Designing a nanobody against prefoldin subunit 4

A methionine on a helix of the target, prefoldin subunit 4, lies against aromatic rings from the starting nanobody's framework, while the nanobody's loops reach along the helix on either side. All structures and binding effects here are computed, and only experiment could confirm them.

Target sequence: MASPSNVDVTWEDQKKICLFGRLNQRMRELQRVIQTAKESIEAINDAADEIYIADDVKFVVGECFFTLPSVSSAEARLTECKLTPEKQLETSQREVALIETRMSMLKAELKVKFGESIHLDND

Starting nanobody: QVQLQESGGGLVQPGGSLRLSCIASGRTSSVNHMGWFRQVPGKERTFVSGIHLSVGYAYYVNSVKGRFTISRDRAKNTVYLQMNSLKPEDTAVYYCAAVASKNYDVYWGQGTQVTVSS

The predicted pose of the binder on its target:
């Protein structure tokens, strides 16, 4: 079998290698966004749990500030505050899945030509 | 090991349709992504479409967007490529690929010939 050192790297190959790197970087950025969204949702869920023991409802959850006269008003407001991080989480998870698929297929393309001589792990 | 078996290739006139199938067997639990590649004699194998098996999101090369649709049936460990509005430039051997999630190991099928001509 031919040595990997005998295979010419074309401009198209260089673009694929760079694309893999850019996708990997974007995936790491999205994973941070996902973590932040999960933390916001958990904080809102924690605030919702505490509503039932307060005489009046005063709390701060992320960017949301509440002074409300009833449990039902507070629950409605907390549900509203969750909509943004829930949408961010869903959108970011969808993009990660698409990136993972493209990176997997891109690695398959490169392995056909270069075999194991190319290392593109994202660990 | 993962074994892949393609089927559904054939001869079709321009504007026609074909549906390719790829059945995965063996140690399939580590496979998170499957896709289709194609190869014309004398040219490199090139990407056509891929799908995330768990969530079903699909990715396509620009030249086939709107004409090809990839889908999966997780219960049968099968992926499909519905090819509509076929053109002579779609003529190639189509290969199924499966990619393991952790180490990106790639498994290939034997290929199925698609020929688009009058």
């Amino acid at each position: 079998m031919a040595s990997p050192s005998n295979v010419d790297v074309t401009w198209e190959d260089q673009k694929k290698i760079c694309l893999f790197g850019r996708l990997n970087q974007r995936m790491r950025e999205l994973q941070r966004v996902i973590q932040t969204a999960k933390e916001s949702i958990e904080a809102i869920n924690d605030a919702a749990d505490e509503i039932y023991i307060a005489d009046d409802v005063k709390f701060v959850v992320g960017e949301c500030f509440f002074t409300l006269p009833s449990v039902s008003s507070a629950e409605a407001r907390l549900t509203e505050c969750k909509l943004t991080p829930e949408k961010q989480l869903e959108t970011s998870q969808r993009e990660v899945a698409l990136i993972e698929t493209r990176m997997s297929m891109l690695k398959a393309e490169l392995k056909v030509k270069f075999g194991e001589s190319i290392h593109l792990d994202n660990d | 090991q993962v074994q892949l078996q393609e089927s559904g290739g054939g001869l079709v006139q321009p504007g026609g349709s074909l549906r390719l199938s790829c059945i995965a067997s063996g140690r399939t639990s580590s496979v998170n992504h499957m896709g289709w590649f194609r190869q014309v004699p004398g040219k490199e194998r090139t990407f056509v479409s891929g799908i995330h098996l768990s969530v079903g999101y699909a990715y396509y090369v620009n030249s086939v967007k709107g004409r090809f649709t990839i889908s999966r049936d997780r219960a049968k460990n099968t992926v499909y490529l519905q090819m509509n509005s076929l053109k002579p430039e779609d003529t190639a051997v189509y290969y199924c690929a499966a990619v393991a999630s952790k180490n990106y190991d790639v498994y290939w099928g034997q290929g199925t010939q698609v020929t688009v001509s009058s």

Residues are numbered sequentially along each chain, not by an antibody scheme. Each trial changes the template, meaning the best nanobody so far, and is compared with it.

Problem. What does H33L, in CDR1, do to affinity for the target?

Solution. It lowers predicted affinity sharply. The binder's H33 lies against target E100, T101 and S104 and hydrogen-bonds to T101. With leucine, no reliable binding arrangement emerges. This polar patch probably needs a partner that can hydrogen-bond. The template keeps H33.

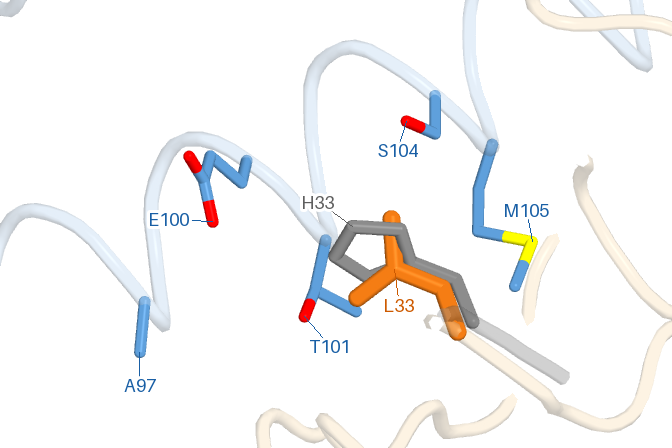
H33L beside target E100, T101 and S104, with the old side chain gray, the new one orange and target residues blue. The close-ups each come from a single predicted structure, whose polar contacts are dashed; some don't hold up in repeat predictions, and the text doesn't count them.

Problem. Would G35E/Y57L, in CDR1 and CDR2, make a stronger or a weaker candidate?

Solution. Much weaker, the prediction suggests, and the pair is dropped. The binder's G35 grazes target M105, while its Y57 touches R94, A97 and L98 and hydrogen-bonds to R94. The variant cannot be placed with confidence. Glutamate may fit badly beside the greasy methionine, but the two effects cannot be separated.

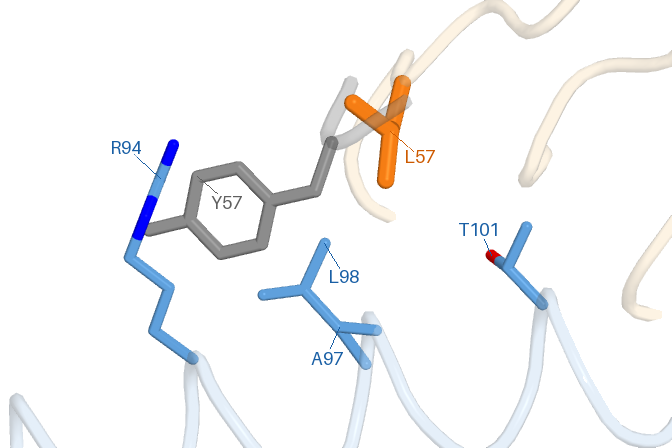
Y57L near target R94, A97 and L98.

Problem. Does binding survive H33N intact?

Solution. Yes, predicted binding is about the same. Asparagine loses the contact with target E100 but keeps the hydrogen bond to T101 and adds another to S104. Set beside leucine's result, this suggests that polarity matters more here than the ring. With no clear gain, H33 stays.

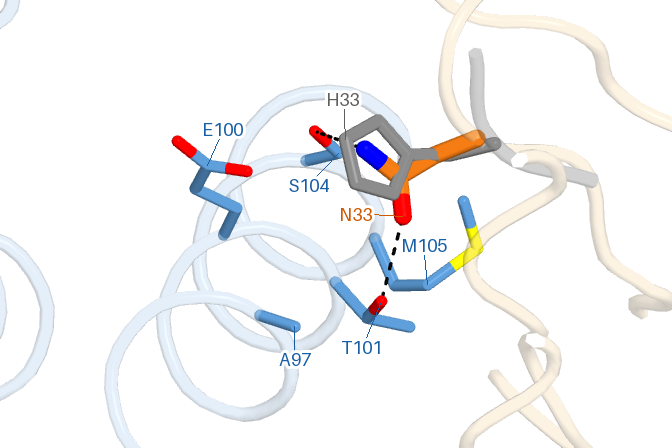
H33N near target E100, T101 and S104.

Problem. How would you describe the impact of Y59W/V106R, in CDR2 and CDR3?

Solution. Strongly negative for predicted binding. In the template, Y59 rests against target R102 and V106 against target A108. The variant has no dependable modelled position. Either larger side chain could crowd the helix, and arginine also brings charge to a nonpolar contact. Neither is kept.

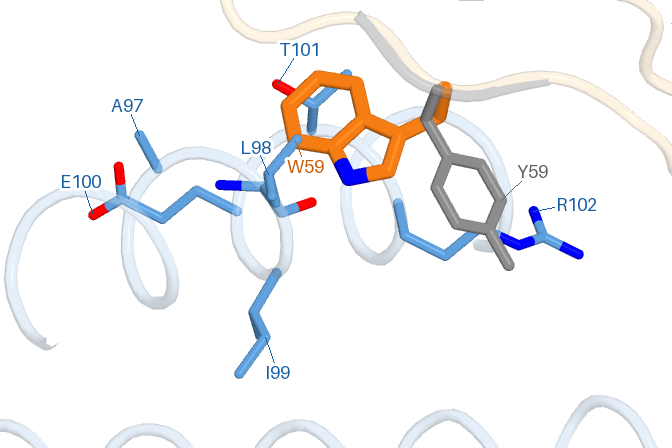
Y59W, laid onto the earlier design's pose, near target L98, T101 and R102.

Problem. What does K102H, in CDR3, do to affinity?

Solution. It leaves predicted affinity essentially unchanged. Neither lysine nor histidine holds a lasting contact with the target, which probably explains the indifference. The template stands.

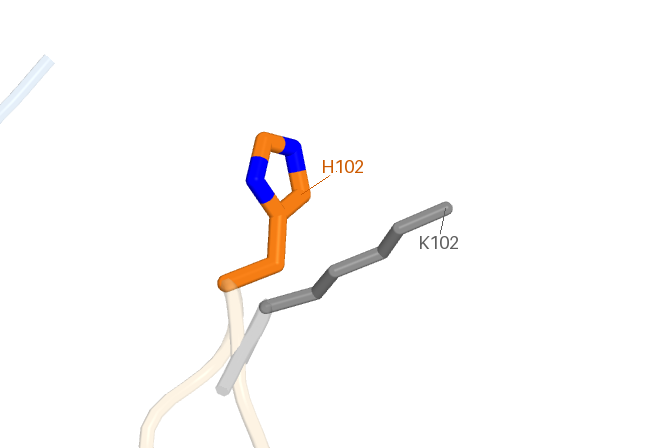
K102H, with no target residue close enough to draw.

Problem. Would I51D/V99R, in CDR2 and CDR3, make a stronger or a weaker candidate?

Solution. Far weaker, by prediction. The binder's I51 only brushes target T101, and its V99 sits against target S104. With both replaced, the modelled complex becomes uncertain. Aspartate might disturb the nanobody's own packing, or arginine might be too long for its place. Both are discarded.

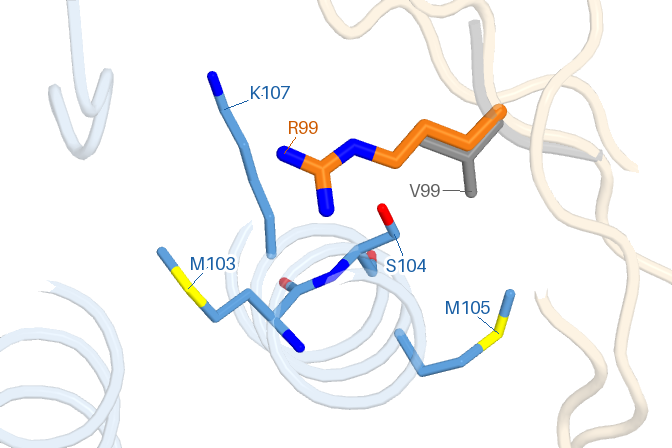
V99R, laid onto the earlier design's pose, near target M103, S104 and K107.

Problem. Does binding survive Y57V, in CDR2, intact?

Solution. Yes, and predicted binding improves greatly. Valine gives up the tyrosine's contact and hydrogen bond with target R94 but still meets A97 and L98. The binder's V55 now reaches target A97, and its Y59 reaches L98. A compact side chain seems to let the loop settle against this nonpolar patch, outweighing the lost bond. Y57V enters the template.

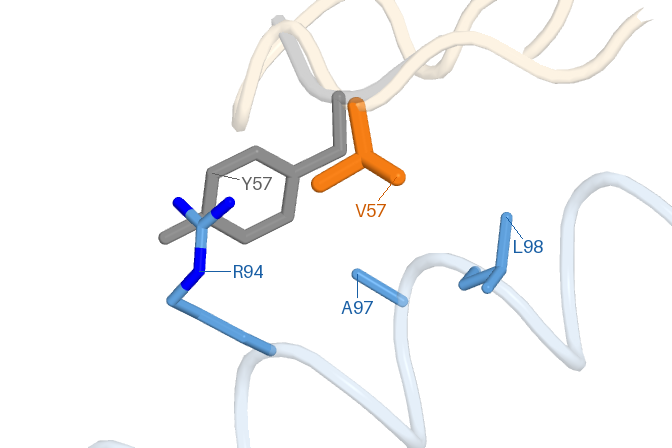
Y57V beside target R94, A97 and L98.

Problem. How would you describe the impact of V55I, also in CDR2?

Solution. Negative for predicted binding. Isoleucine touches target A97 just as valine does, so the contacts do not explain the decline, though the extra carbon may be awkward to accommodate. V55 stays.

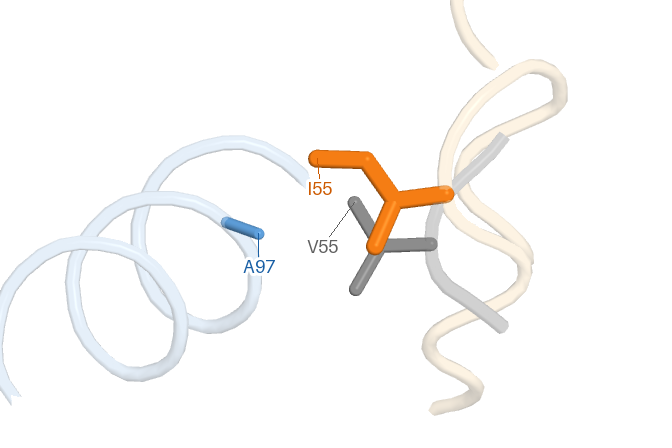
V55I next to target A97.

Problem. What does V31I, in CDR1, do to affinity?

Solution. Predicted affinity stays about level. Neither side chain consistently meets the target, so this conservative swap has little to act on. It is not adopted.

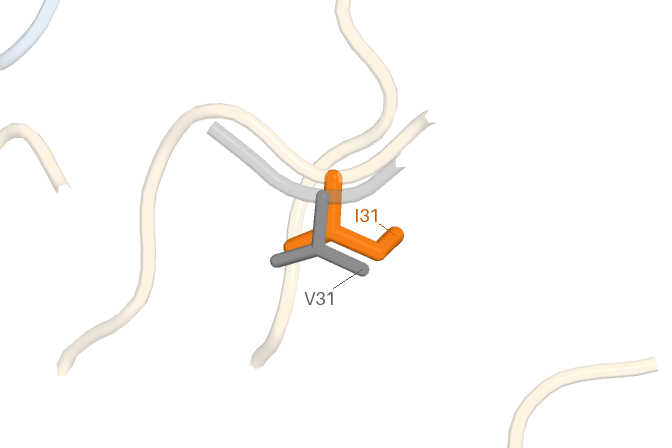
V31I, with no target residue near enough to show.

Problem. Would A58S/Y104W, in CDR2 and CDR3, make a stronger or a weaker candidate?

Solution. Stronger, according to the prediction. Binder position 58 skims target L98 before and after. The template's Y104 touches target S104, K107 and N122, hydrogen-bonding to N122, whereas tryptophan lies against M103 and K107. The binder's V55 also gains target R94, and its Y59 gains T101 and M105.

The broad indole ring may suit the long hydrocarbon portions of methionine and lysine, but neither change is tested alone, so neither can claim the credit. Both join the template.

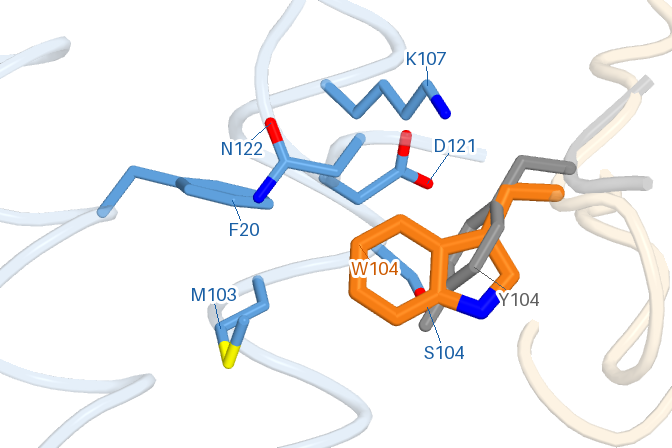
Y104W among target M103, S104, K107 and N122.

Problem. Does binding survive S58R/Y59R, both in CDR2, intact?

Solution. No, predicted binding weakens severely. The binder's R58 has no persistent target contact. Its R59 keeps target T101 and R102 but loses the tyrosine's contacts with L98 and M105, and puts positive charge near R102. Binder H33 gains hydrogen bonds, but F47 loses a backbone hydrogen bond to target E109 and V55 parts from R94. Repulsion and lost packing are plausible causes, though the changes are not separated. The template stands.

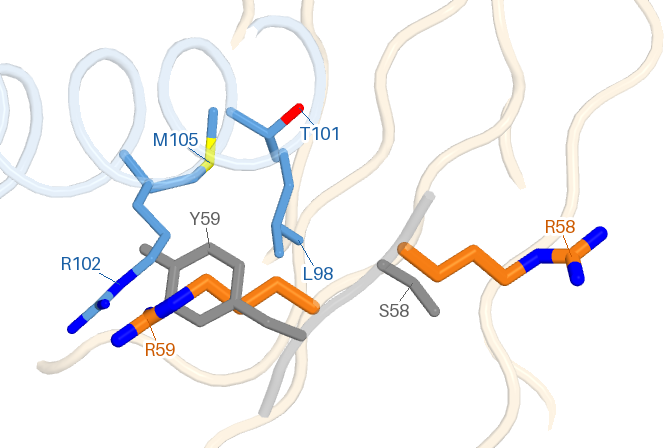
S58R/Y59R near target L98, T101, R102 and M105.

Problem. How would you describe the impact of V106L, in CDR3?

Solution. Negative, the modelling indicates. Leucine still meets target A108, but the binder's Y59 loses target L98, T101 and M105. The longer side chain may tilt the nanobody, loosening a distant part of the interface. V106 is retained.

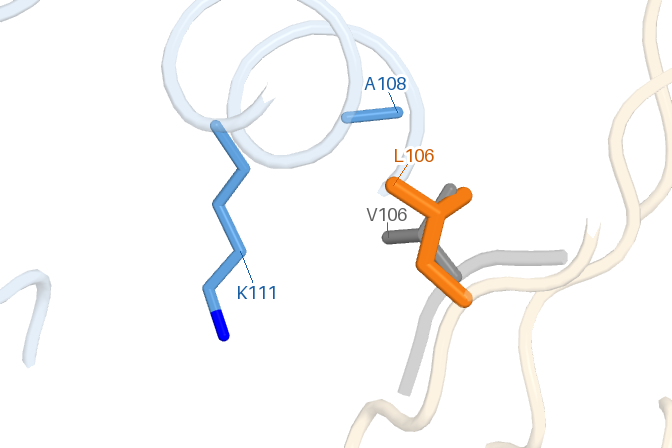
V106L beside target A108 and K111.

Problem. What does H33F/V99E, in CDR1 and CDR3, do to affinity?

Solution. It lowers predicted affinity steeply, and no convincing complex forms in the model. Phenylalanine cannot make the binder histidine's hydrogen bond to target T101, echoing leucine. Glutamate adds charge where valine met target S104. Either could be responsible, and neither is carried forward.

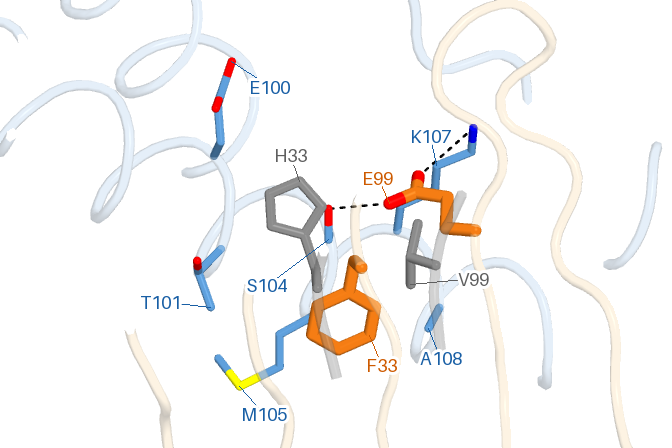
H33F/V99E near target E100, T101, S104 and K107.

Problem. Would W104Y/V106W, both in CDR3, make a stronger or a weaker candidate?

Solution. Much weaker, as computed. The template's W104 covers target M103 and K107 and its V106 meets A108, but the variant's placement is unresolved. Earlier templates accommodate tyrosine at 104, so suspicion falls mainly on the bulky tryptophan at 106, consistent with leucine's result there. The pair is set aside.

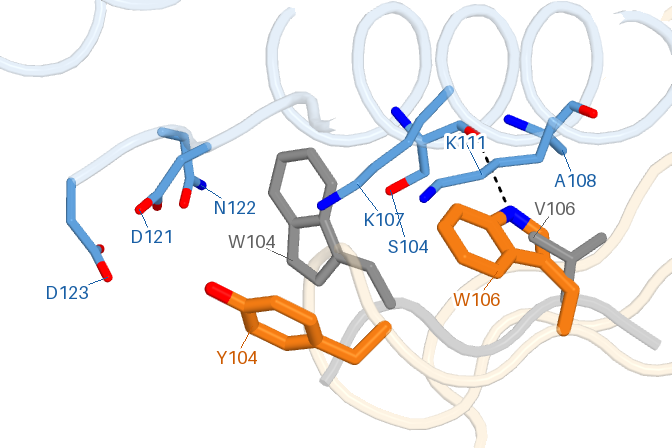
W104Y/V106W near target S104, K107, A108 and K111.

Problem. Does binding survive I51Q, in CDR2, intact?

Solution. No, predicted binding weakens. Glutamine, like isoleucine, makes only glancing contact with target T101. The binder's H52 gains a backbone hydrogen bond to T101, but its Y59 loses target T101 and M105. Isoleucine may help hold the loop in shape, and it stays.

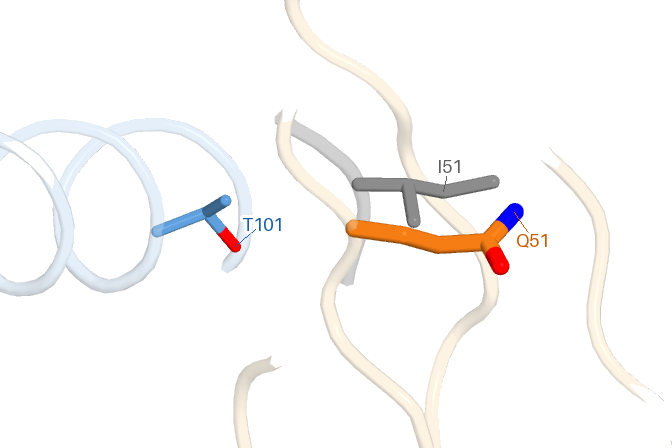
I51Q near target T101.

The best design carries Y57V/A58S/Y104W. Its predicted binding is far better than the starting nanobody's, and confidence in its modelled interface is moderate.

Final nanobody: QVQLQESGGGLVQPGGSLRLSCIASGRTSSVNHMGWFRQVPGKERTFVSGIHLSVGVSYYVNSVKGRFTISRDRAKNTVYLQMNSLKPEDTAVYYCAAVASKNWDVYWGQGTQVTVSS

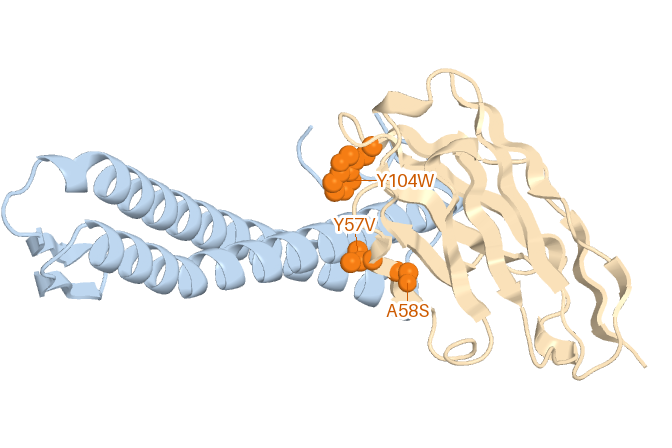
The final complex, with the target pale blue, the binder pale orange and side chains that differ from the start as orange spheres.

For this target, the predictions favor close, mostly nonpolar packing along the helix from R94 to K113. On the binder, that means compact valines at 55 and 57 against target A97 and its neighbors, and valine at 106 against A108. Tyrosine at 59 spans target L98 to M105, and histidine or asparagine at 33 hydrogen-bonds to T101. Tryptophan at 104 covers target M103 and K107, though it is favored only in company with S58. Binder I51 and V99 are best left in place.

The binder's framework contacts are never varied: F37 and F47 meet target M105, R45 and W108 meet V112, and E44 forms a salt bridge with K113.

The predictions disfavor nonpolar replacements at binder position 33, extra bulk at 55 or 106, and glutamine at 51. New charges at 35, 51, 58, 59, 99 or 106 also look risky, although each appears only alongside another change.